A binder for this site has to cover exposed hydrophobic side chains on a set of β-strands while also satisfying the polar backbone of the neighbouring loops. The target is an AbfB domain-containing protein from Actinoplanes, possibly a single domain of it, and the binder is a 113-residue nanobody. All structures and outcomes below come from a structural model, and although plausible, they have not been checked by experiment.

Target sequence: MSLSSANAAGRYVTAPGGYVLLTAVGPDDPVAARRQATFQVVAGLNDRTCFSFRSADGRYLRHASWRLRLNPSDGSALFRGDATFCPQAGQPAGSVLLESSNYPGWFLRHRGDELWVDQFDGSPGFRADGSFLVRPALAD

Starting nanobody: QVQLVESGGGLVQPGRSLRLSCAASGYTISDYNMAWYRQAPGKQRELVASIFVGGLTIYADSVKGRFTISRDNGKNTVYLQMNSLKPEDTAVYYCNVDFASYWGQGTQVTVSS

In silico complex, binder last:
Amino acid sequence: MSLSSANAAGRYVTAPGGYVLLTAVGPDDPVAARRQATFQVVAGLNDRTCFSFRSADGRYLRHASWRLRLNPSDGSALFRGDATFCPQAGQPAGSVLLESSNYPGWFLRHRGDELWVDQFDGSPGFRADGSFLVRPALAD
Amino acid sequence: QVQLVESGGGLVQPGRSLRLSCAASGYTISDYNMAWYRQAPGKQRELVASIFVGGLTIYADSVKGRFTISRDNGKNTVYLQMNSLKPEDTAVYYCNVDFASYWGQGTQVTVSS
Repeated sequence: MSLSSANAAGRYVTAPGGYVLLTAVGPDDPVAARRQATFQVVAGLNDRTCFSFRSADGRYLRHASWRLRLNPSDGSALFRGDATFCPQAGQPAGSVLLESSNYPGWFLRHRGDELWVDQFDGSPGFRADGSFLVRPALAD
Repeated sequence: QVQLVESGGGLVQPGRSLRLSCAASGYTISDYNMAWYRQAPGKQRELVASIFVGGLTIYADSVKGRFTISRDNGKNTVYLQMNSLKPEDTAVYYCNVDFASYWGQGTQVTVSS
């Protein structure tokens, strides 16, 4: 599966390296670029009612110093918490907000093309930046 | 105000199949992400399957290839087809709308010889 921004059409959560970015990706892009936007949703490492996002090479989306990263698990409780995101209804209908399991009230959102975990401020703008659509994988 | 009613659970032997149903009232289910969760005695509740607006489905690794989530918009009903049932599938199964934090009674599935 892939995650697209609900308010930035055609832009996807991508991990070209250790940091995660919101990047324009389409079906005509090279396979490597499309793979960087492709994740498997698994049961949350810290809470099985929530999600964790695993890349094909076994690394996980996780926050560290509030920035979203793609890192291998070190097996720690901290890593499991950092890598677990609990879904809530987003805006528009059908999108999701992703709340940090270990920092309740803090949500994944984009700041331009960067992905951060920030404290929800109640604003419609925050909610829009934090809303993602779960879409088909862009690559195998 | 809005209700989800799970049904279709029962006692079955390993290797058999069941189909769970989730009838919704007060929602048009095609407008929402829908999910099945389960909870075994003494264990944490876990996600089993989700169907997203637009039809994309995801599954827990433990059920992938054996379970299928689907919906019938005409009946306003979500289904979980459970094939090749195993004893570890024994749990109360819950339907959920849009990942809400509230839960109904669920439907019991028991897989034993």

Numbering is sequential along each chain, not by an antibody scheme. Mutations always refer to the nanobody, and each round is compared with the reference, the best design so far. Initially, CDR1 meets target G94, CDR2 reaches across target V41, F51 and V134 to P136, and CDR3 places F99 against target F51, P87 and V96. Framework residues lie near target R48 and T49.

Round 1 introduces D31E+L56I, and predicted affinity is higher. In CDR1, E31 only grazes target A93 and G94, as the aspartate did. In CDR2, I56 keeps the leucine's contacts with target V134, R135 and P136, while nearby binder F52 gains target F51. The β-branched side chain may seat CDR2 better, although the two mutations are not separated. Both enter the reference.

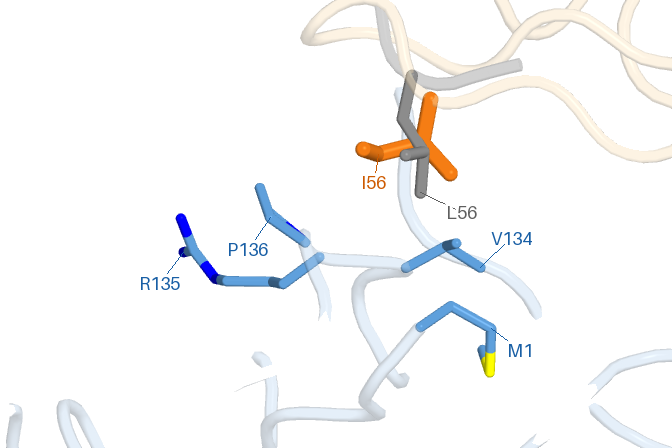
L56I beside target M1, V134, R135 and P136, with the old side chain in gray, the new one in orange and target residues in blue. Here and below, any dashes link polar atoms that lie close in one sampled model; some don't hold up in repeat predictions, and the text doesn't count them.

Round 2, N33Y+V53A+I58L, is expected to reduce affinity sharply. Binder N33 hydrogen-bonds to the backbone of target G94; the tyrosine gives up that bond and lies against target F51 instead. A53 loses the valine's contact with target G94, and L58 keeps target V41 but not F51. Binder D98 also leaves target A89. New contacts with target A93 and Q88 apparently do not compensate.

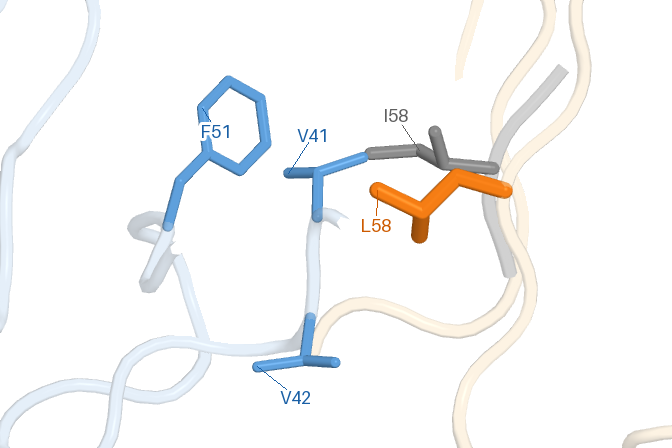
I58L with target V41, V42 and F51.

In round 3, N33I+I58F+F99Q is predicted to be severely damaging. The model finds no reliable binding arrangement, so only the former contacts offer clues. Isoleucine cannot replace the side-chain hydrogen bond of N33, and glutamine puts a polar amide where F99 met target F51, P87 and V96. Either could matter, as could the larger ring at position 58.

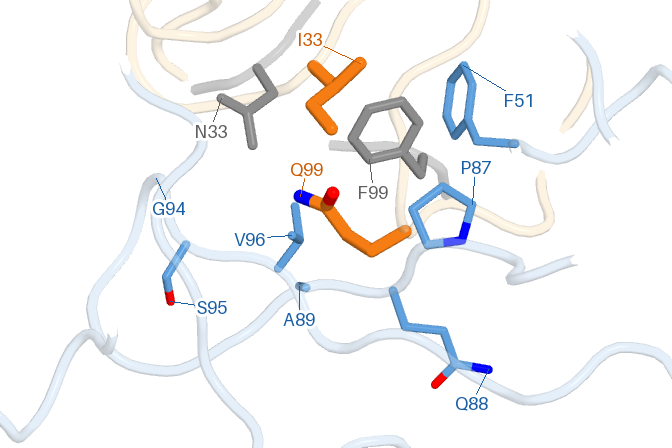
F99Q and N33I with target F51, P87, A89, G94 and V96.

With E31D+S50V+I58H in round 4, predicted binding is stronger. The restored D31 forms a backbone-to-backbone hydrogen bond with target G94. V50 brushes target F51, where serine had no steady partner, and H58 lies along target V42, A43 and F51, where isoleucine touched V41 and F51. Binder Y32, L47 and I56 gain target A93, T49 and M1, respectively, while framework Y37, R45 and E46 lose their contacts. The pattern suggests that the nanobody settles more onto its CDRs. All three mutations are carried forward.

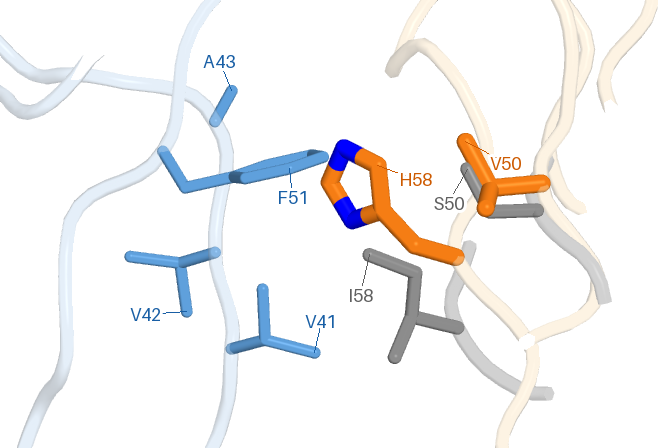
I58H and S50V with target V41, V42, A43 and F51.

Round 5 tests N33L+I56L+T57A, for which predicted affinity is much lower. L33 still touches target G94 but, despite being close to asparagine in size, cannot hydrogen-bond to it. L56 retains target M1 and loses V134 and P136, and binder H58 shifts from target A43 toward V41. Position 57 has no steady partner either way. The missing bond and looser CDR2 packing are both plausible causes.

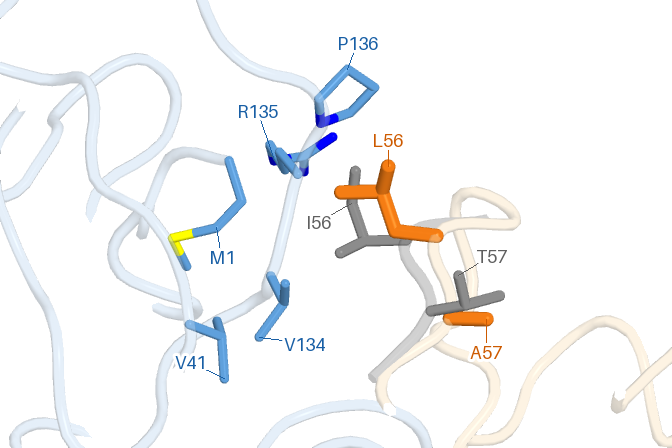
I56L and T57A with target M1, V41, V134, R135 and P136.

N33A+I56T+F99E, in round 6, is expected to reduce affinity greatly, and no dependable complex emerges. Alanine removes the amide that bound target G94, and threonine adds polarity beside target M1, V134 and P136. Glutamate would bring a charge to the largely nonpolar surface under F99, where shedding water is probably costly.

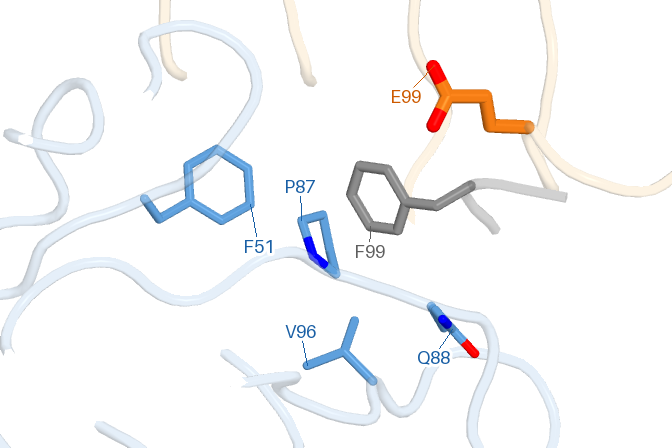
F99E laid onto the reference pose, with target F51, P87, Q88 and V96.

Predicted binding is far weaker for N33D+V50T+F52L in round 7. The model cannot place this variant with confidence. Aspartate resembles asparagine in shape but lacks its hydrogen-bond donor, threonine brings a hydroxyl near target F51, and leucine replaces the ring that spanned target F51 and V134. Each change could erode the fit.

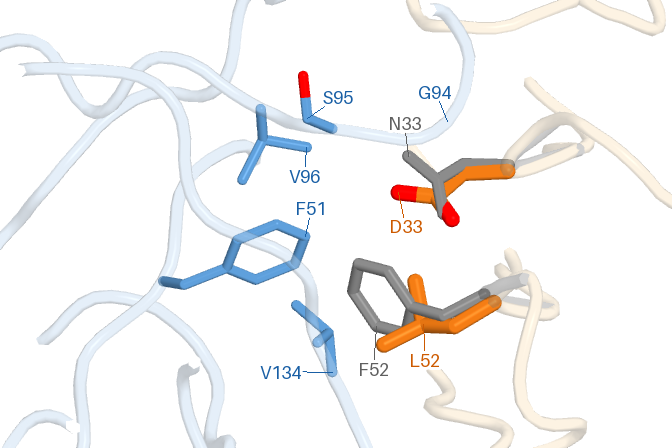
N33D and F52L laid onto the reference pose, with target F51, G94, S95, V96 and V134.

Round 8 combines Y32F+F52G+I56S and is predicted to be highly damaging, with no trustworthy pose. Y32F removes only a hydroxyl from the residue beside target A93. The other mutations strip away much of the hydrophobic bulk that CDR2 sets against target M1, F51, V134 and P136, making them the likelier causes.

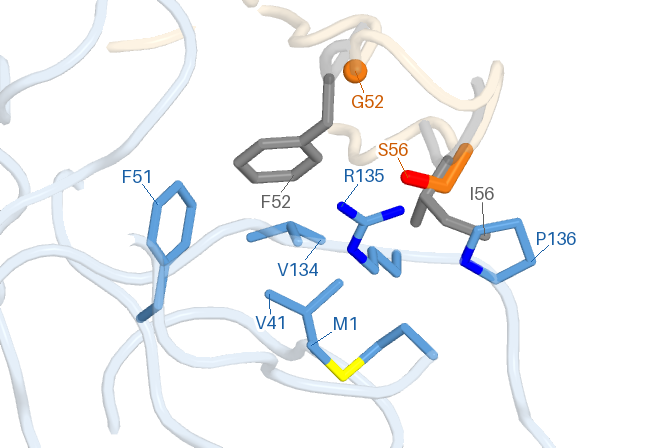
I56S and F52G laid onto the reference pose, with target M1, V41, F51, V134 and P136.

Round 9, V53A+G54F+A100R, is expected to enhance affinity. Glycine 54 only skimmed target V134 and P136, whereas F54 rests against target L133 and R135. An aromatic ring suits both a leucine and the long, flat-ended side chain of arginine. A53 has less contact with target G94 than valine had, and R100 in CDR3 lightly touches target A89. The new ring is the most evident explanation, though it is not tested alone. The reference takes all three mutations.

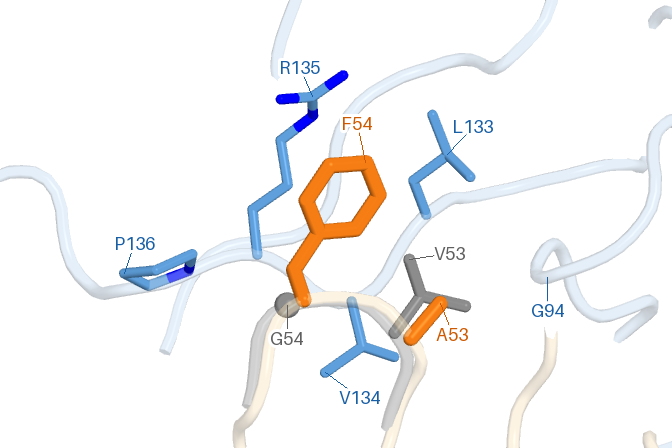
G54F and V53A with target G94, L133, V134, R135 and P136.

For D31S+I56L+D98W in round 10, predicted affinity is far lower, and the complex is not reliably modelled. In the reference, D98 pairs its backbone with that of target A89 and also hydrogen-bonds to the backbone of target G94. Tryptophan is probably too bulky for this closely fitted polar spot. The changes to D31, also bonded to target G94, and to I56 may contribute.

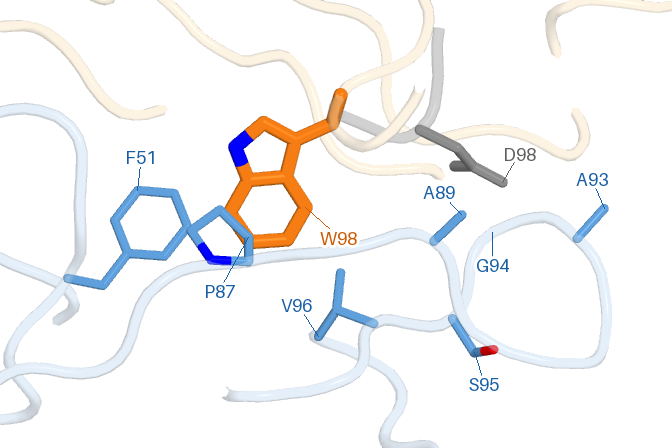
D98W laid onto the reference pose, with target F51, P87, A89, A93 and G94.

In round 11, Y32D+F52R+T57D is expected to reduce affinity substantially. No convincing pose is found. Charged residues replace the ring beside target A93 and the ring between target F51 and V134, and neither nonpolar site offers an obvious counter-charge. Position 57 had no steady contact to lose.

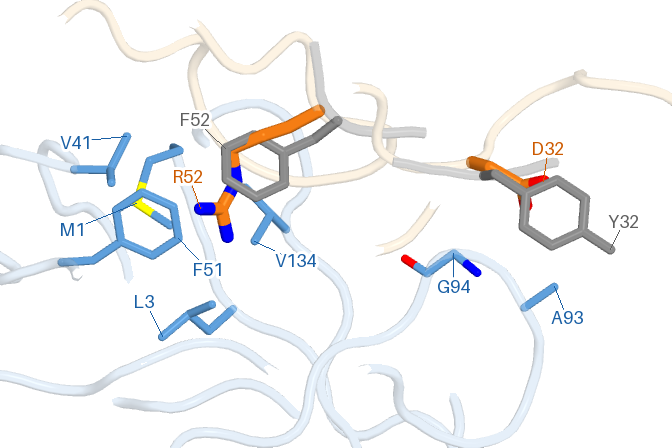
F52R and Y32D laid onto the reference pose, with target F51, A93, G94 and V134.

Round 12 brings D98Y+R100S, and predicted binding is much weaker, again without a dependable pose. R100 made only a glancing contact with target A89, so suspicion falls mainly on position 98. Like tryptophan, tyrosine may crowd the loop from target A89 to G94, where the short aspartate fits.

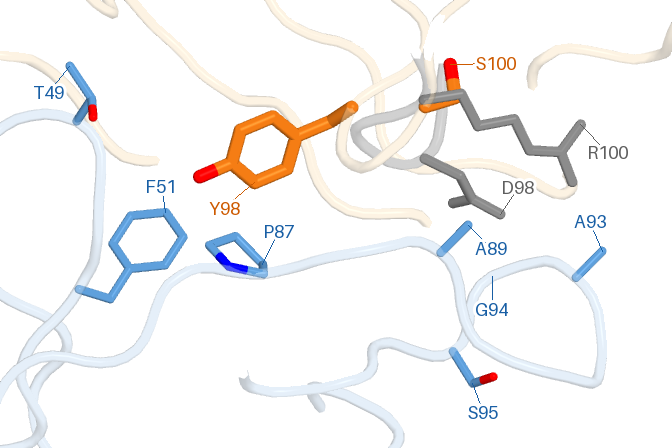
D98Y and R100S with target F51, P87, A89, A93 and G94.

N33F+F54H in round 13 is predicted to be very damaging. F33 contacts target V96 and gives up the bond to G94, while the smaller, more polar H54 keeps target R135 but loses L133. Binder D98 also loses its bond to target G94, and F99 leaves target V96, suggesting that the new ring at 33 disturbs CDR3. The gains, including a salt bridge from binder E46 to target R48 and a hydrogen bond from H58 to the target V41 backbone, do not make up the difference.

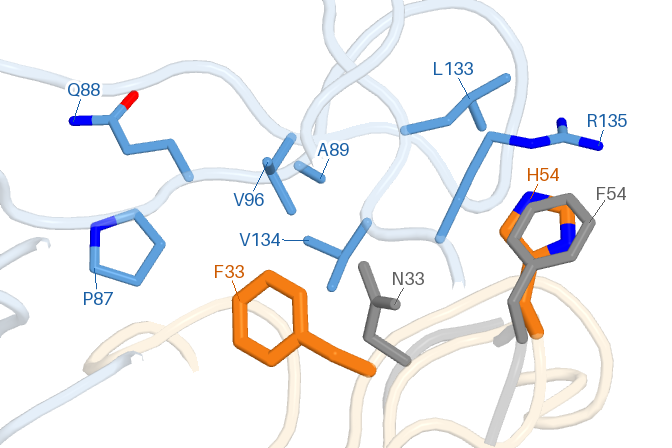
F54H and N33F with target P87, V96, L133, V134 and R135.

With D31N+Y32F+N33D in round 14, predicted affinity is lower, though by less than in the preceding round. N31 preserves the backbone bond to target G94, and F32 still contacts target A93. D33 stays against target G94 without hydrogen-bonding to it, and binder D98 loses its own bond there. These conservative changes point to the amide of N33, which may both bind the loop and help position D98; a second carboxylate nearby could repel D98 instead.

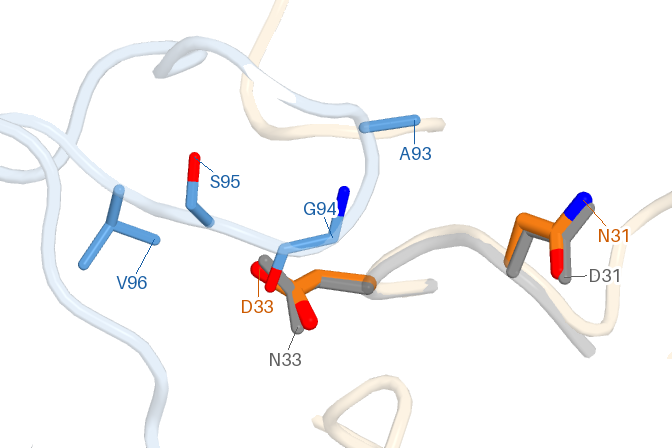
N33D and D31N with target A93, G94, S95 and V96.

Round 15, D31G+Y32G+F52L, is expected to reduce affinity markedly. Even glycine at 31 keeps the backbone bond to target G94, but G32 loses target A93 and only skims G94. L52 reaches target V134 and no longer F51. Binder L47 also loses target F51, I56 loses target P136, and D98 loses its bond to target G94, although A53 moves closer to that glycine. Removing both rings appears to loosen the interface broadly.

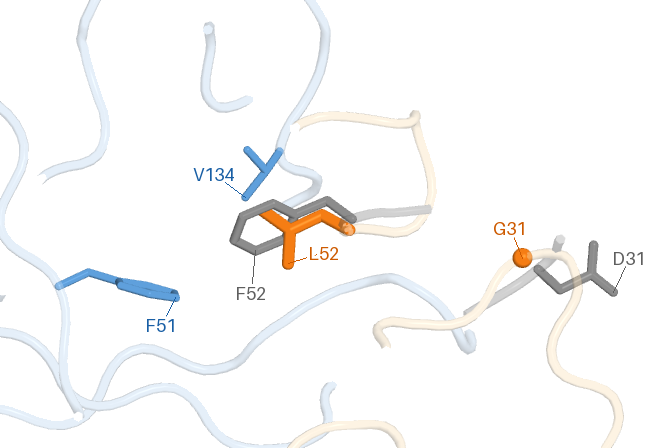
F52L and D31G with target F51 and V134.

Predicted binding is far weaker with F52L+I56Y in round 16. L52 again holds target V134 without reaching F51. Y56 contacts target M1 and V41, abandoning V134, R135 and P136. A ring at 56 thus seems a poor substitute for the compact isoleucine, and it does not offset the ring removed from 52.

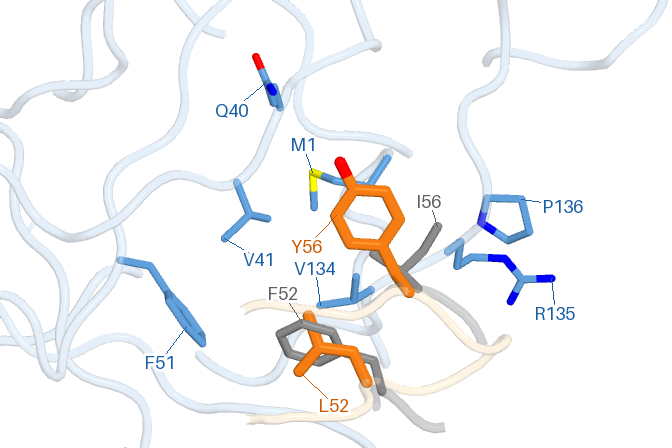
I56Y and F52L with target M1, V41, F51, V134 and P136.

Round 17 introduces Y32K+F54R, and predicted affinity is much lower. K32 makes only slight contact with target A93. R54 loses target L133 and lies against target R135, bringing like charges together, which is probably unfavourable. Binder N33 and D98 lose some of their hold on target G94, and I56 leaves target M1, despite new contacts from Y37, A53 and H58.

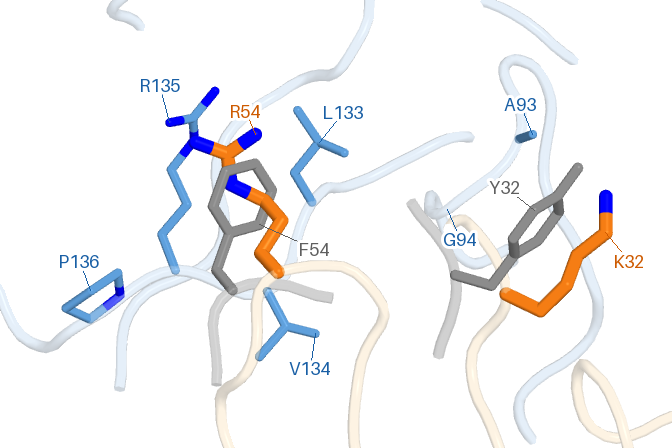
F54R and Y32K with target A93, G94, L133, R135 and P136.

The best design overall is the one from round 9. It carries S50V+V53A+G54F+L56I+I58H+A100R relative to the start, its predicted affinity is much higher, and its interface is modelled with confidence.

Final nanobody: QVQLVESGGGLVQPGRSLRLSCAASGYTISDYNMAWYRQAPGKQRELVAVIFAFGITHYADSVKGRFTISRDNGKNTVYLQMNSLKPEDTAVYYCNVDFRSYWGQGTQVTVSS

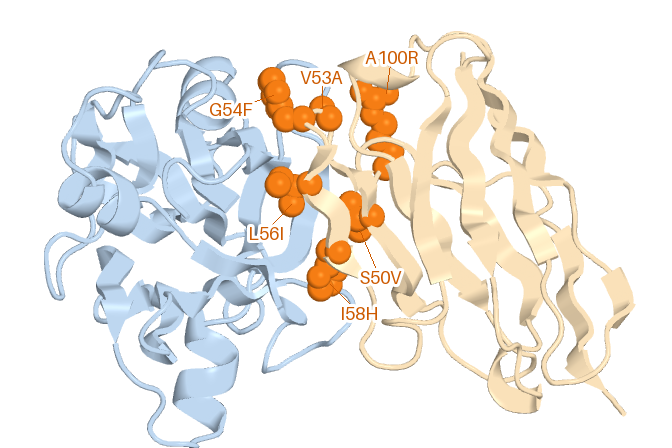
The final complex, with the target in pale blue, the binder in pale orange and side chains that differ from the start as orange spheres.

Because mutations always come in groups, the preferences at individual positions remain inferences. At the target loop around G94, the predictions favor small polar partners: binder N33 and D98 hydrogen-bond to its backbone, and D98 also pairs with target A89. Position 31 bonds through its own backbone and keeps that bond with several side chains, while an aromatic residue at 32 covers target A93. Around target F51, the predictions favor close packing by binder L47, V50, F52, H58 and F99, with F52 extending to target V134, H58 to target V41 through A43, and F99 to target P87 and V96. Along the far edge, they favor a hydrophobic ring at 54 against target L133 and R135, and isoleucine at 56 against target M1 and V134 through P136. They argue against replacing N33, adding bulk at 98, shrinking or charging the rings at 32, 52 and 99, and placing a positive charge beside target R135.